Researcher: The site on the Ig-like V-type domain of human hepatic and glial cell adhesion molecule mixes hydrophobic, polar and charged side chains across strands and loops. A binder has to cover that surface while compensating the polar groups for the water they lose.

The target is: VNITSPVRLIHGTVGKSALLSVQYSSTSSDRPVVKWQLKRDKPVTVVQSIGTEVIGTLRPDYRDRIRLFENGSLLLSDLQLADEGTYEVEISITDDTFTGEKTINLTVD

The starting design, a 75-residue minibinder, is: SDPTEGFSEQETLQFFRDGLAFYRNNPGVDVDDLFEMVLMFLRISKKFKRKGADPAIVEQLLSDILQMLRVFVAR

This is the structural model for those sequences.
Amino acid sequence: VNITSPVRLIHGTVGKSALLSVQYSSTSSDRPVVKWQLKRDKPVTVVQSIGTEVIGTLRPDYRDRIRLFENGSLLLSDLQLADEGTYEVEISITDDTFTGEKTINLTVD
Amino acid sequence: SDPTEGFSEQETLQFFRDGLAFYRNNPGVDVDDLFEMVLMFLRISKKFKRKGADPAIVEQLLSDILQMLRVFVAR
């Protein structure tokens, strides 16, 4: 899986939204297994999915604030100062020989 | 990290089969742990495929992963 993004750094504003925009390509049309994490000393899972079907329960601080798109992009709404950090997406498809990984930095003022 | 580091291909397959059996028999297990195991399976299967591992081993790992994904979707 090859992941591309038009941005490496997003400057967000408290109360507004940030689109962590990515796209992926693969030799397979199977549904992707997707995980977004906020990378800290202990990584924080933002969302995990199979296709667009979210797996597990979102953390209370993300509920109603996130949307995962079919292309792997993550919309984070109602930004908070605590949202600042480095986000990583992992995208894997069973028939593809490589796992895709991409990071996007978010600042929040 | 990879808990199967140093395992043969067959030992790695057995480790994941045992892990899958554990999760199937224990429905109260944390879904986040199960999802992390699926991602680990995917990484290891792709590593084996890139290294030219026995196609039968790779196919079995992928079959086990697909079975796990069905469990997630079906719930």

How do they meet?

Modeller: The binder lays its second and third helices against the site, with helix 2 supplying most of the contact. All structures and binding outcomes here are computed predictions, with no measurement behind them. Each mutant is compared with the working design, meaning the best one so far.

Researcher: What does L66R do, on helix 3?

Modeller: It is predicted to strengthen binding greatly, and it becomes the working design. Leu66 only grazes the target's Thr94. Arg66 rests against that threonine and forms a salt bridge with the target's Asp30, while the binder's Lys49 and Leu62 gain contacts with target Asp95. A long, positive side chain probably suits these acidic loops better than a hydrophobic one.

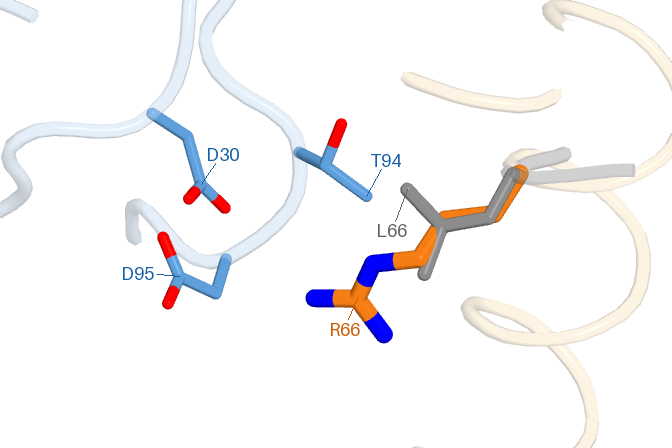
L66R beside the target's Asp30, Thr94 and Asp95, with the old side chain gray, the new one orange and target residues blue. Throughout, dashed lines are the polar contacts of just the one model drawn; only those that persist from model to model count as bonds in the text.

Researcher: And Q60E, on the same helix?

Modeller: Predicted binding is essentially unchanged, so Gln60 stays. Neither glutamine nor glutamate keeps up a contact with the target, leaving the added charge without a partner there.

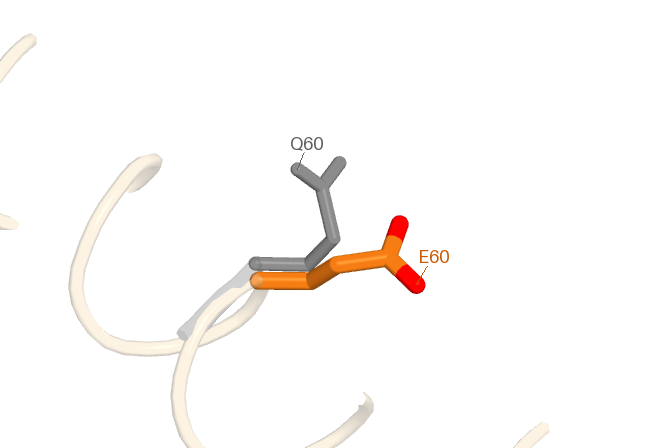
Q60E, with no target residue near enough to be drawn.

Researcher: What about R43Y, on helix 2?

Modeller: That is predicted to weaken binding severely, and Arg43 is retained. Arginine makes a salt bridge with the target's Glu90, whereas tyrosine finds no lasting contact. The binder's Leu39 also comes away from target Lys35 and Glu90, and its Phe35 from target Ser49. The charge pair may help seat this whole stretch of helix.

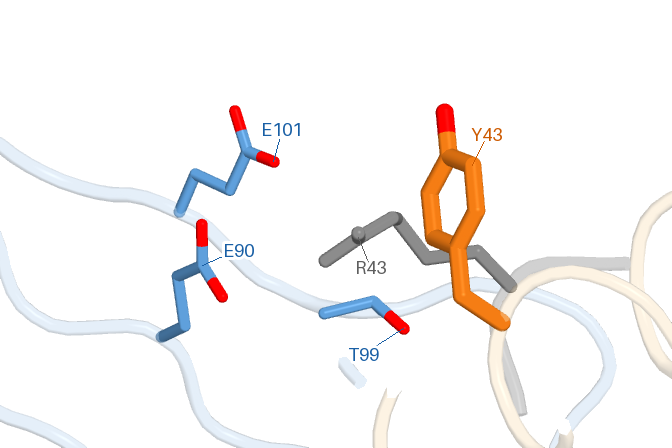
R43Y with the target's Glu90, Thr99 and Glu101.

Researcher: R70D reverses a charge on helix 3. How does it fare?

Modeller: The reversal is predicted to strengthen binding, and it is carried forward. Arg70 has no stable partner on the target, but Asp70 pairs with the target's Arg31. Binder Arg66 and Asp70 now face target Asp30 and Arg31, each meeting its opposite charge, which plausibly accounts for the gain.

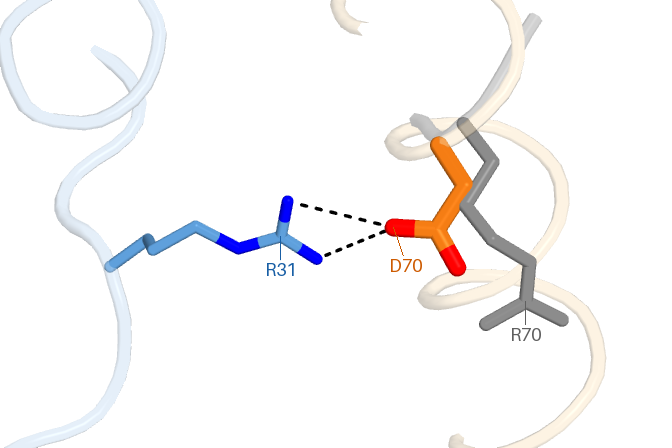
R70D with the target's Arg31.

Researcher: What happens with L62Q, also on helix 3?

Modeller: Binding is predicted to strengthen, so Gln62 joins the working design. Both side chains lie against the target's Thr94 and Asp95, while binder Phe35 loses its packing with target Val34, and binder Lys46 with target Asp96. These contacts do not explain the gain. Perhaps an amide is more comfortable than a hydrocarbon beside a polar loop.

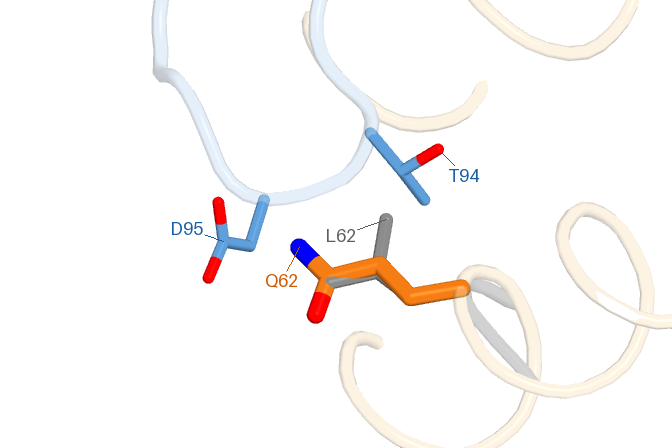
L62Q with the target's Thr94 and Asp95.

Researcher: How does L42K do, on helix 2?

Modeller: It is predicted to weaken binding sharply, so Leu42 remains. Leucine sits against the target's Val33 and Thr94. Lysine leaves Val33 and hydrogen bonds to target Ser92 and the backbone of Ile93 and Asp96. The binder shifts, picking up other contacts, but its Asp32 loses target Gln48 and its Phe35 loses Gln48 and Ser49. The new polar bonds apparently cannot repay the loss of the hydrophobic fit and the original seating.

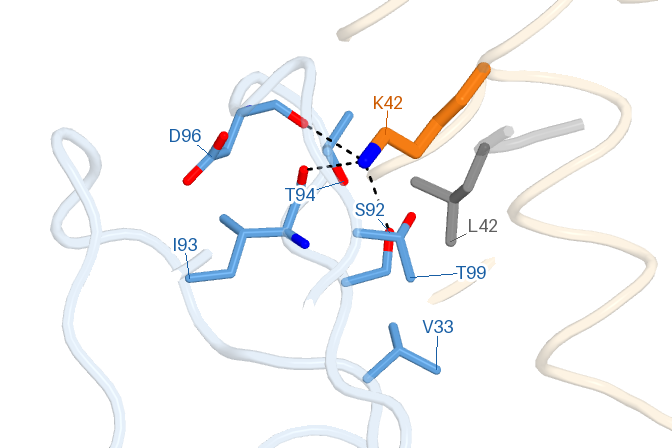
L42K with the target's Val33, Ser92, Ile93, Thr94, Asp96 and Thr99.

Researcher: And E36H, earlier in that helix?

Modeller: The prediction hardly moves, and Glu36 is kept. Glutamate forms a salt bridge with the target's Lys35, which histidine merely brushes. Meanwhile binder Arg43 gains contacts with target Thr99 and Glu101, and binder Lys46 packs against target Asp96. Either the bridge contributes little or these gains offset it.

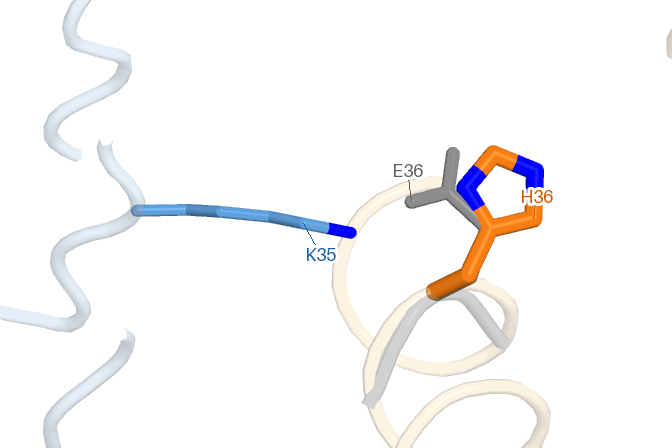
E36H with the target's Lys35.

Researcher: R66K exchanges one positive side chain for another. What follows?

Modeller: Predicted binding holds level, and the working design keeps Arg66. Lysine preserves the salt bridge to the target's Asp30 and the contact with Thr94, adding a hydrogen bond from its backbone to target Arg31. This suggests that the position needs a positive charge on a long arm, which either residue provides.

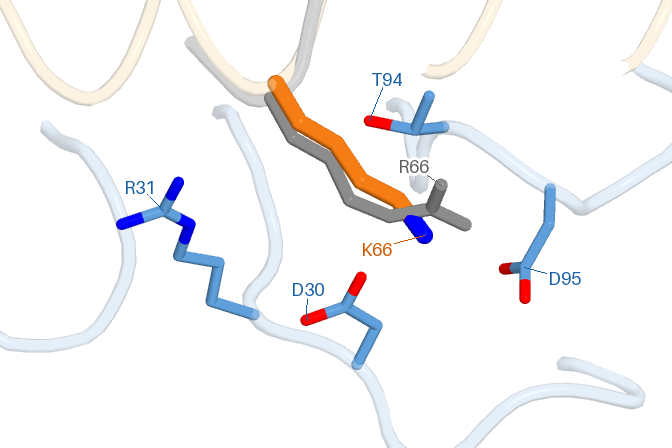
R66K with the target's Asp30, Arg31, Thr94 and Asp95.

Researcher: What about F72V, near the end of helix 3?

Modeller: This mutation is predicted to strengthen binding and is adopted. Valine touches the target's Ile50 and Ile55, just as phenylalanine does. The binder's Val31 now reaches Ile55 too, while its Leu39 loses target Lys35. An aliphatic side chain may fit against the isoleucines more easily than a bulky ring, though the contacts alone do not settle it.

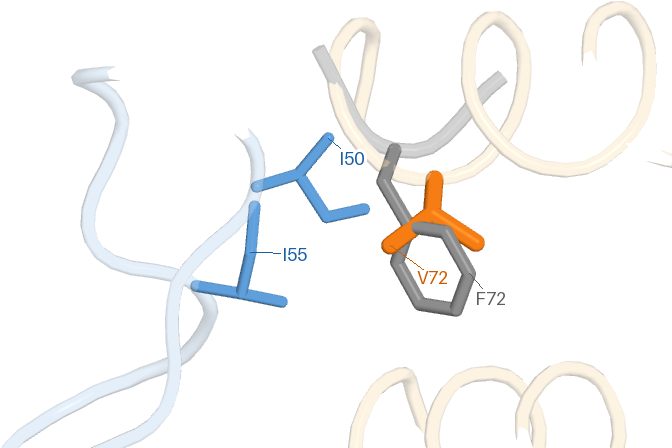
F72V with the target's Ile50 and Ile55.

Researcher: What does L39R do, on helix 2?

Modeller: It leaves modelled binding about where it is, so Leu39 stays. Leucine lies against the target's Glu90. Arginine makes a salt bridge with it, but binder Arg43 loses its own, and the new charge sits close to the target's positive Lys35. With other contacts also coming and going, the result looks like an even trade in which Glu90 changes partners.

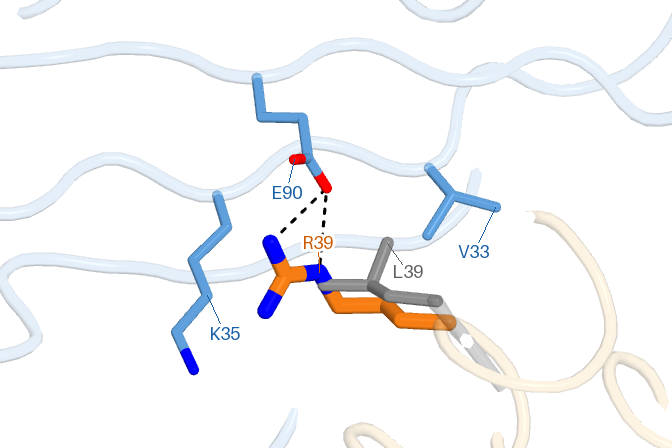
L39R with the target's Val33, Lys35 and Glu90.

Researcher: How does E36Y compare with the working design?

Modeller: The two are predicted to bind about equally, and tyrosine is not taken up. It gives up the salt bridge to the target's Lys35 and makes no persistent contact of its own. As in the histidine mutant, binder Arg43 picks up target Thr99 and Glu101, possibly compensating.

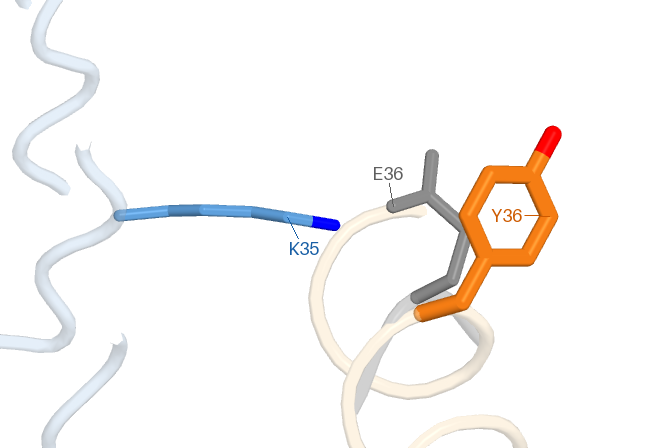
E36Y with the target's Lys35.

Researcher: And a larger ring there, E36W?

Modeller: No real change is predicted, so Glu36 remains. Tryptophan does not settle against the target, and the bridge to target Lys35 goes while binder Arg43 gains one to target Glu101. Extra aromatic surface seems to offer nothing when it has nothing to rest on.

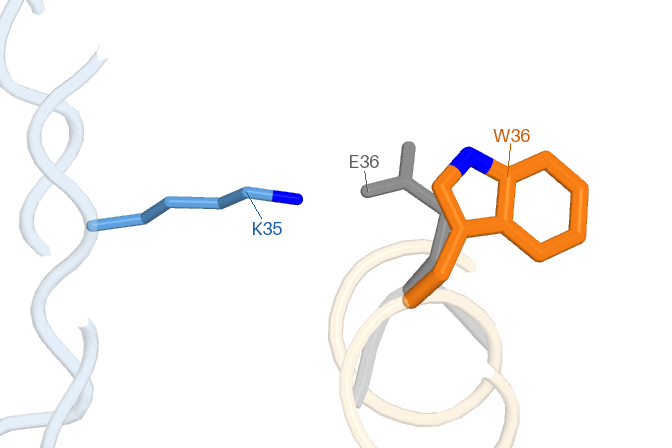
E36W with the target's Lys35.

Researcher: What is the result of R43K?

Modeller: It is neutral for predicted binding, and Arg43 stays. Lysine makes the same salt bridge with the target's Glu90. Set beside the tyrosine mutant, this points to positive charge as the feature that matters here.

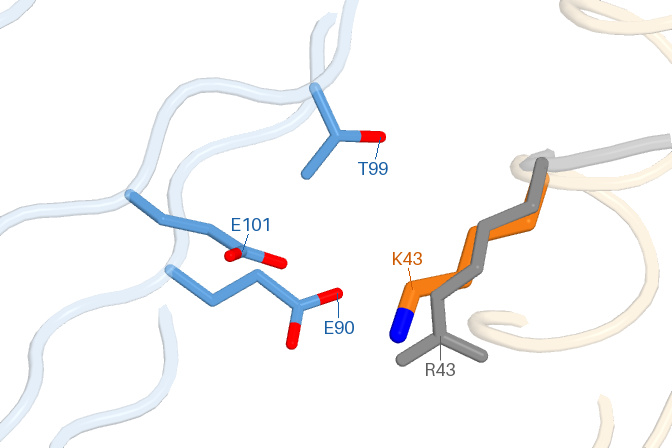
R43K with the target's Glu90, Thr99 and Glu101.

Researcher: What about V73Y, at the end of helix 3?

Modeller: Binding is expected to stay much the same, so Val73 is kept. Both residues contact the target's Ile50 and Glu53. Binder Leu39 regains target Lys35, while binder Val31 loses target Ile55. The larger side chain seems to redistribute packing without improving it.

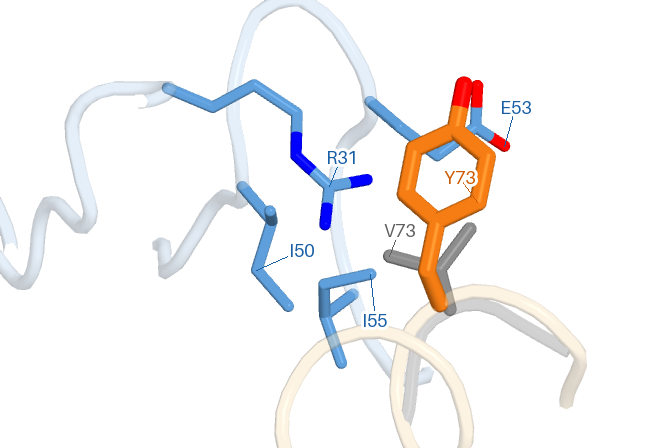
V73Y with the target's Arg31, Ile50, Glu53 and Ile55.

Researcher: And next door, V72L?

Modeller: The prediction shows no clear difference, and Val72 holds its place. Leucine touches the target's Ile50 but not Ile55. Binder Val31 also loses Ile55, and binder Leu39 recovers target Lys35. Since leucine does as well without the Val31 contact, that contact is unlikely to explain valine's advantage over phenylalanine by itself. Being smaller and aliphatic is what the two share.

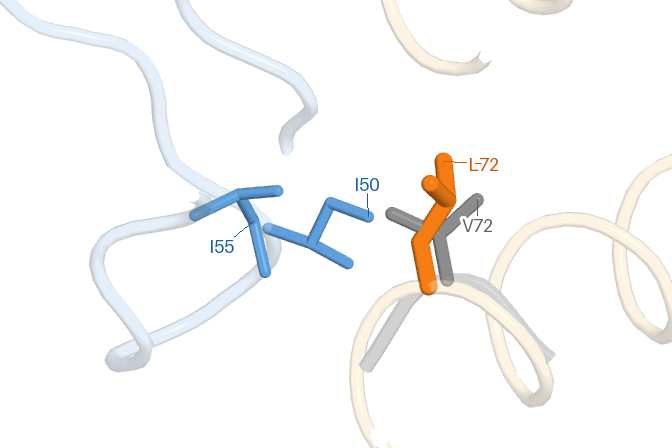
V72L with the target's Ile50 and Ile55.

Researcher: How does K46P fare, on helix 2?

Modeller: Binding is predicted to weaken greatly, so Lys46 is retained. Lysine hydrogen bonds to the backbone of the target's Ile93, Thr94 and Asp96, and lies along Thr97 and Phe98. Of these, proline keeps only the Thr97 contact. It has no amino group to offer the loop's carbonyls, and it also tends to distort helices, so both effects may contribute.

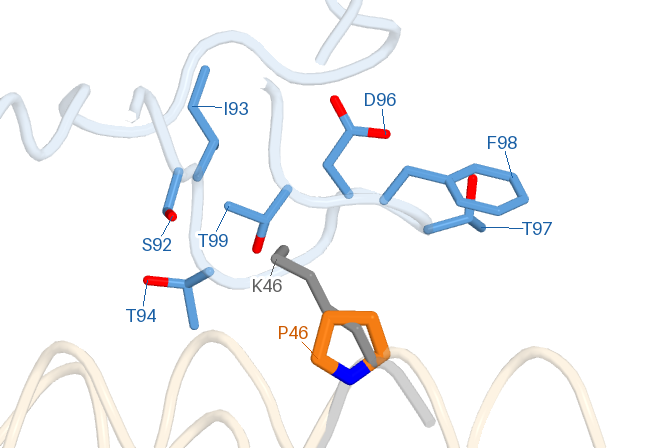
K46P with target residues including Ile93, Thr94, Asp96, Thr97 and Phe98.

Researcher: What does L61M do, on helix 3?

Modeller: It has no appreciable effect on computed binding and is left out. Neither leucine nor methionine engages the target consistently, so this exchange of hydrophobic residues seems to pass unnoticed at the interface.

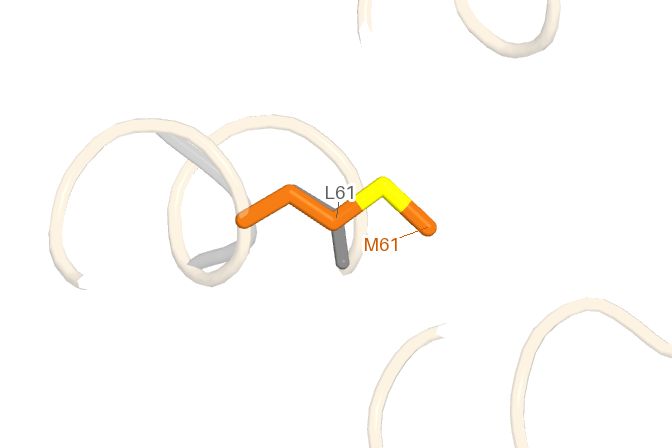
L61M, with no target residue near enough to be drawn.

Researcher: D32N removes a charge from helix 2. What happens?

Modeller: Predicted binding is comparable, and Asp32 stays. Aspartate and asparagine both hydrogen bond to the target's Gln48. That partner is a neutral amide, so a hydrogen-bonding group appears sufficient, with or without a charge.

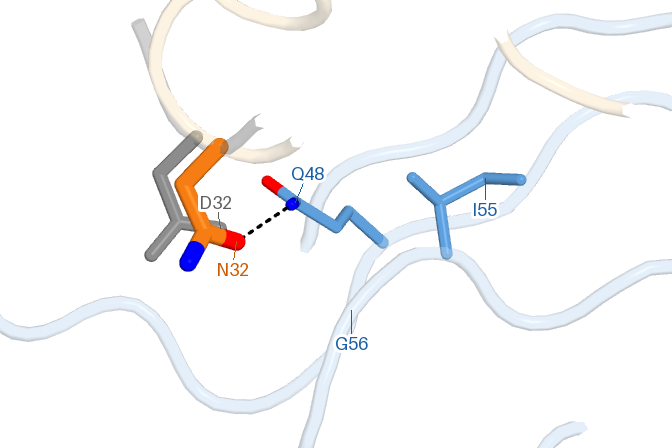
D32N with the target's Gln48, Ile55 and Gly56.

Researcher: And Q62N, which shortens a side chain on helix 3?

Modeller: It is predicted neither to strengthen nor to weaken binding noticeably, so Gln62 remains. Asparagine still contacts the target's Thr94 and Asp95 and adds a hydrogen bond to the latter. Binder Lys49 gains a salt bridge to Asp95, but binder Glu59 brings a like charge near it, and binder Lys46 and Ile65 lose contacts with Thr94. These changes may cancel.

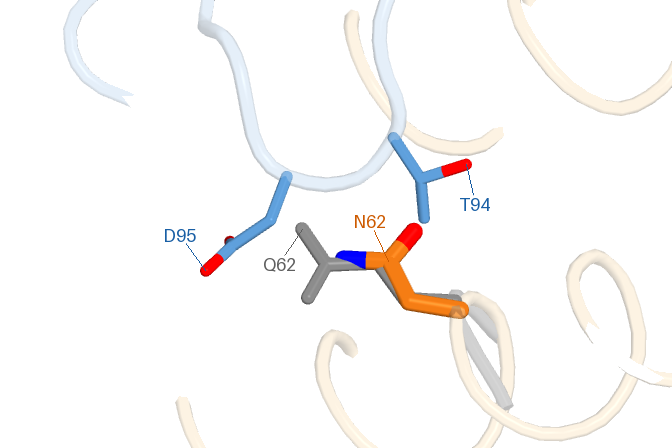
Q62N with the target's Thr94 and Asp95.

Researcher: Which design comes out best overall?

Modeller: The one carrying L62Q, L66R, R70D and F72V. Together these mutations are predicted to strengthen binding greatly over the start, and the interface is modelled with confidence.

Its sequence is: SDPTEGFSEQETLQFFRDGLAFYRNNPGVDVDDLFEMVLMFLRISKKFKRKGADPAIVEQLQSDIRQMLDVVVAR

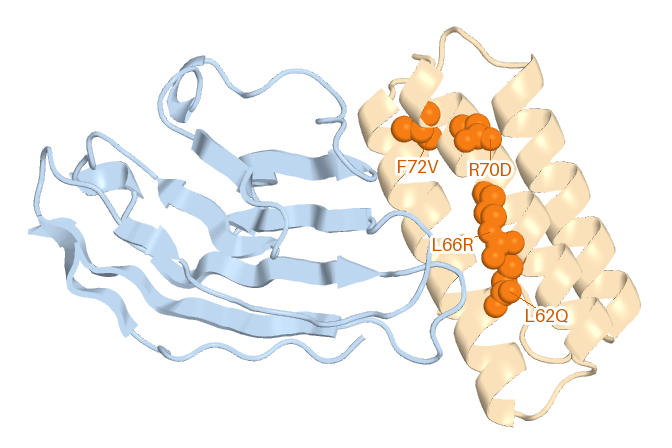
The whole final complex, with the target pale blue, the binder pale orange and the side chains that differ from the start as orange spheres.

Researcher: So what does this target want from a binder?

Modeller: On helix 2, the predictions favor a hydrophobic residue at position 42 against the target's Val33 and Thr94, arginine or lysine at 43 for its Glu90, and lysine at 46 to bond with the backbone of the loop from Ile93 to Asp96. Binder Phe35 lies broadly across the strands, although no mutant tests it, and position 32 serves target Gln48 with either aspartate or asparagine.

On helix 3, they favor a positive residue at 66 and aspartate at 70, matching the target's Asp30 and Arg31. Position 62 does better with an amide than with leucine beside target Thr94 and Asp95, and position 72 with valine or leucine than with phenylalanine near target Ile50.

The substitutions tried at binder positions 36, 39, 60, 61 and 73 make little predicted difference, even where a salt bridge is made or broken. What the predictions disfavor is putting lysine into the hydrophobic contact at 42, leaving the target's Glu90 without a positive partner, and replacing the loop-binding lysine at 46 with proline.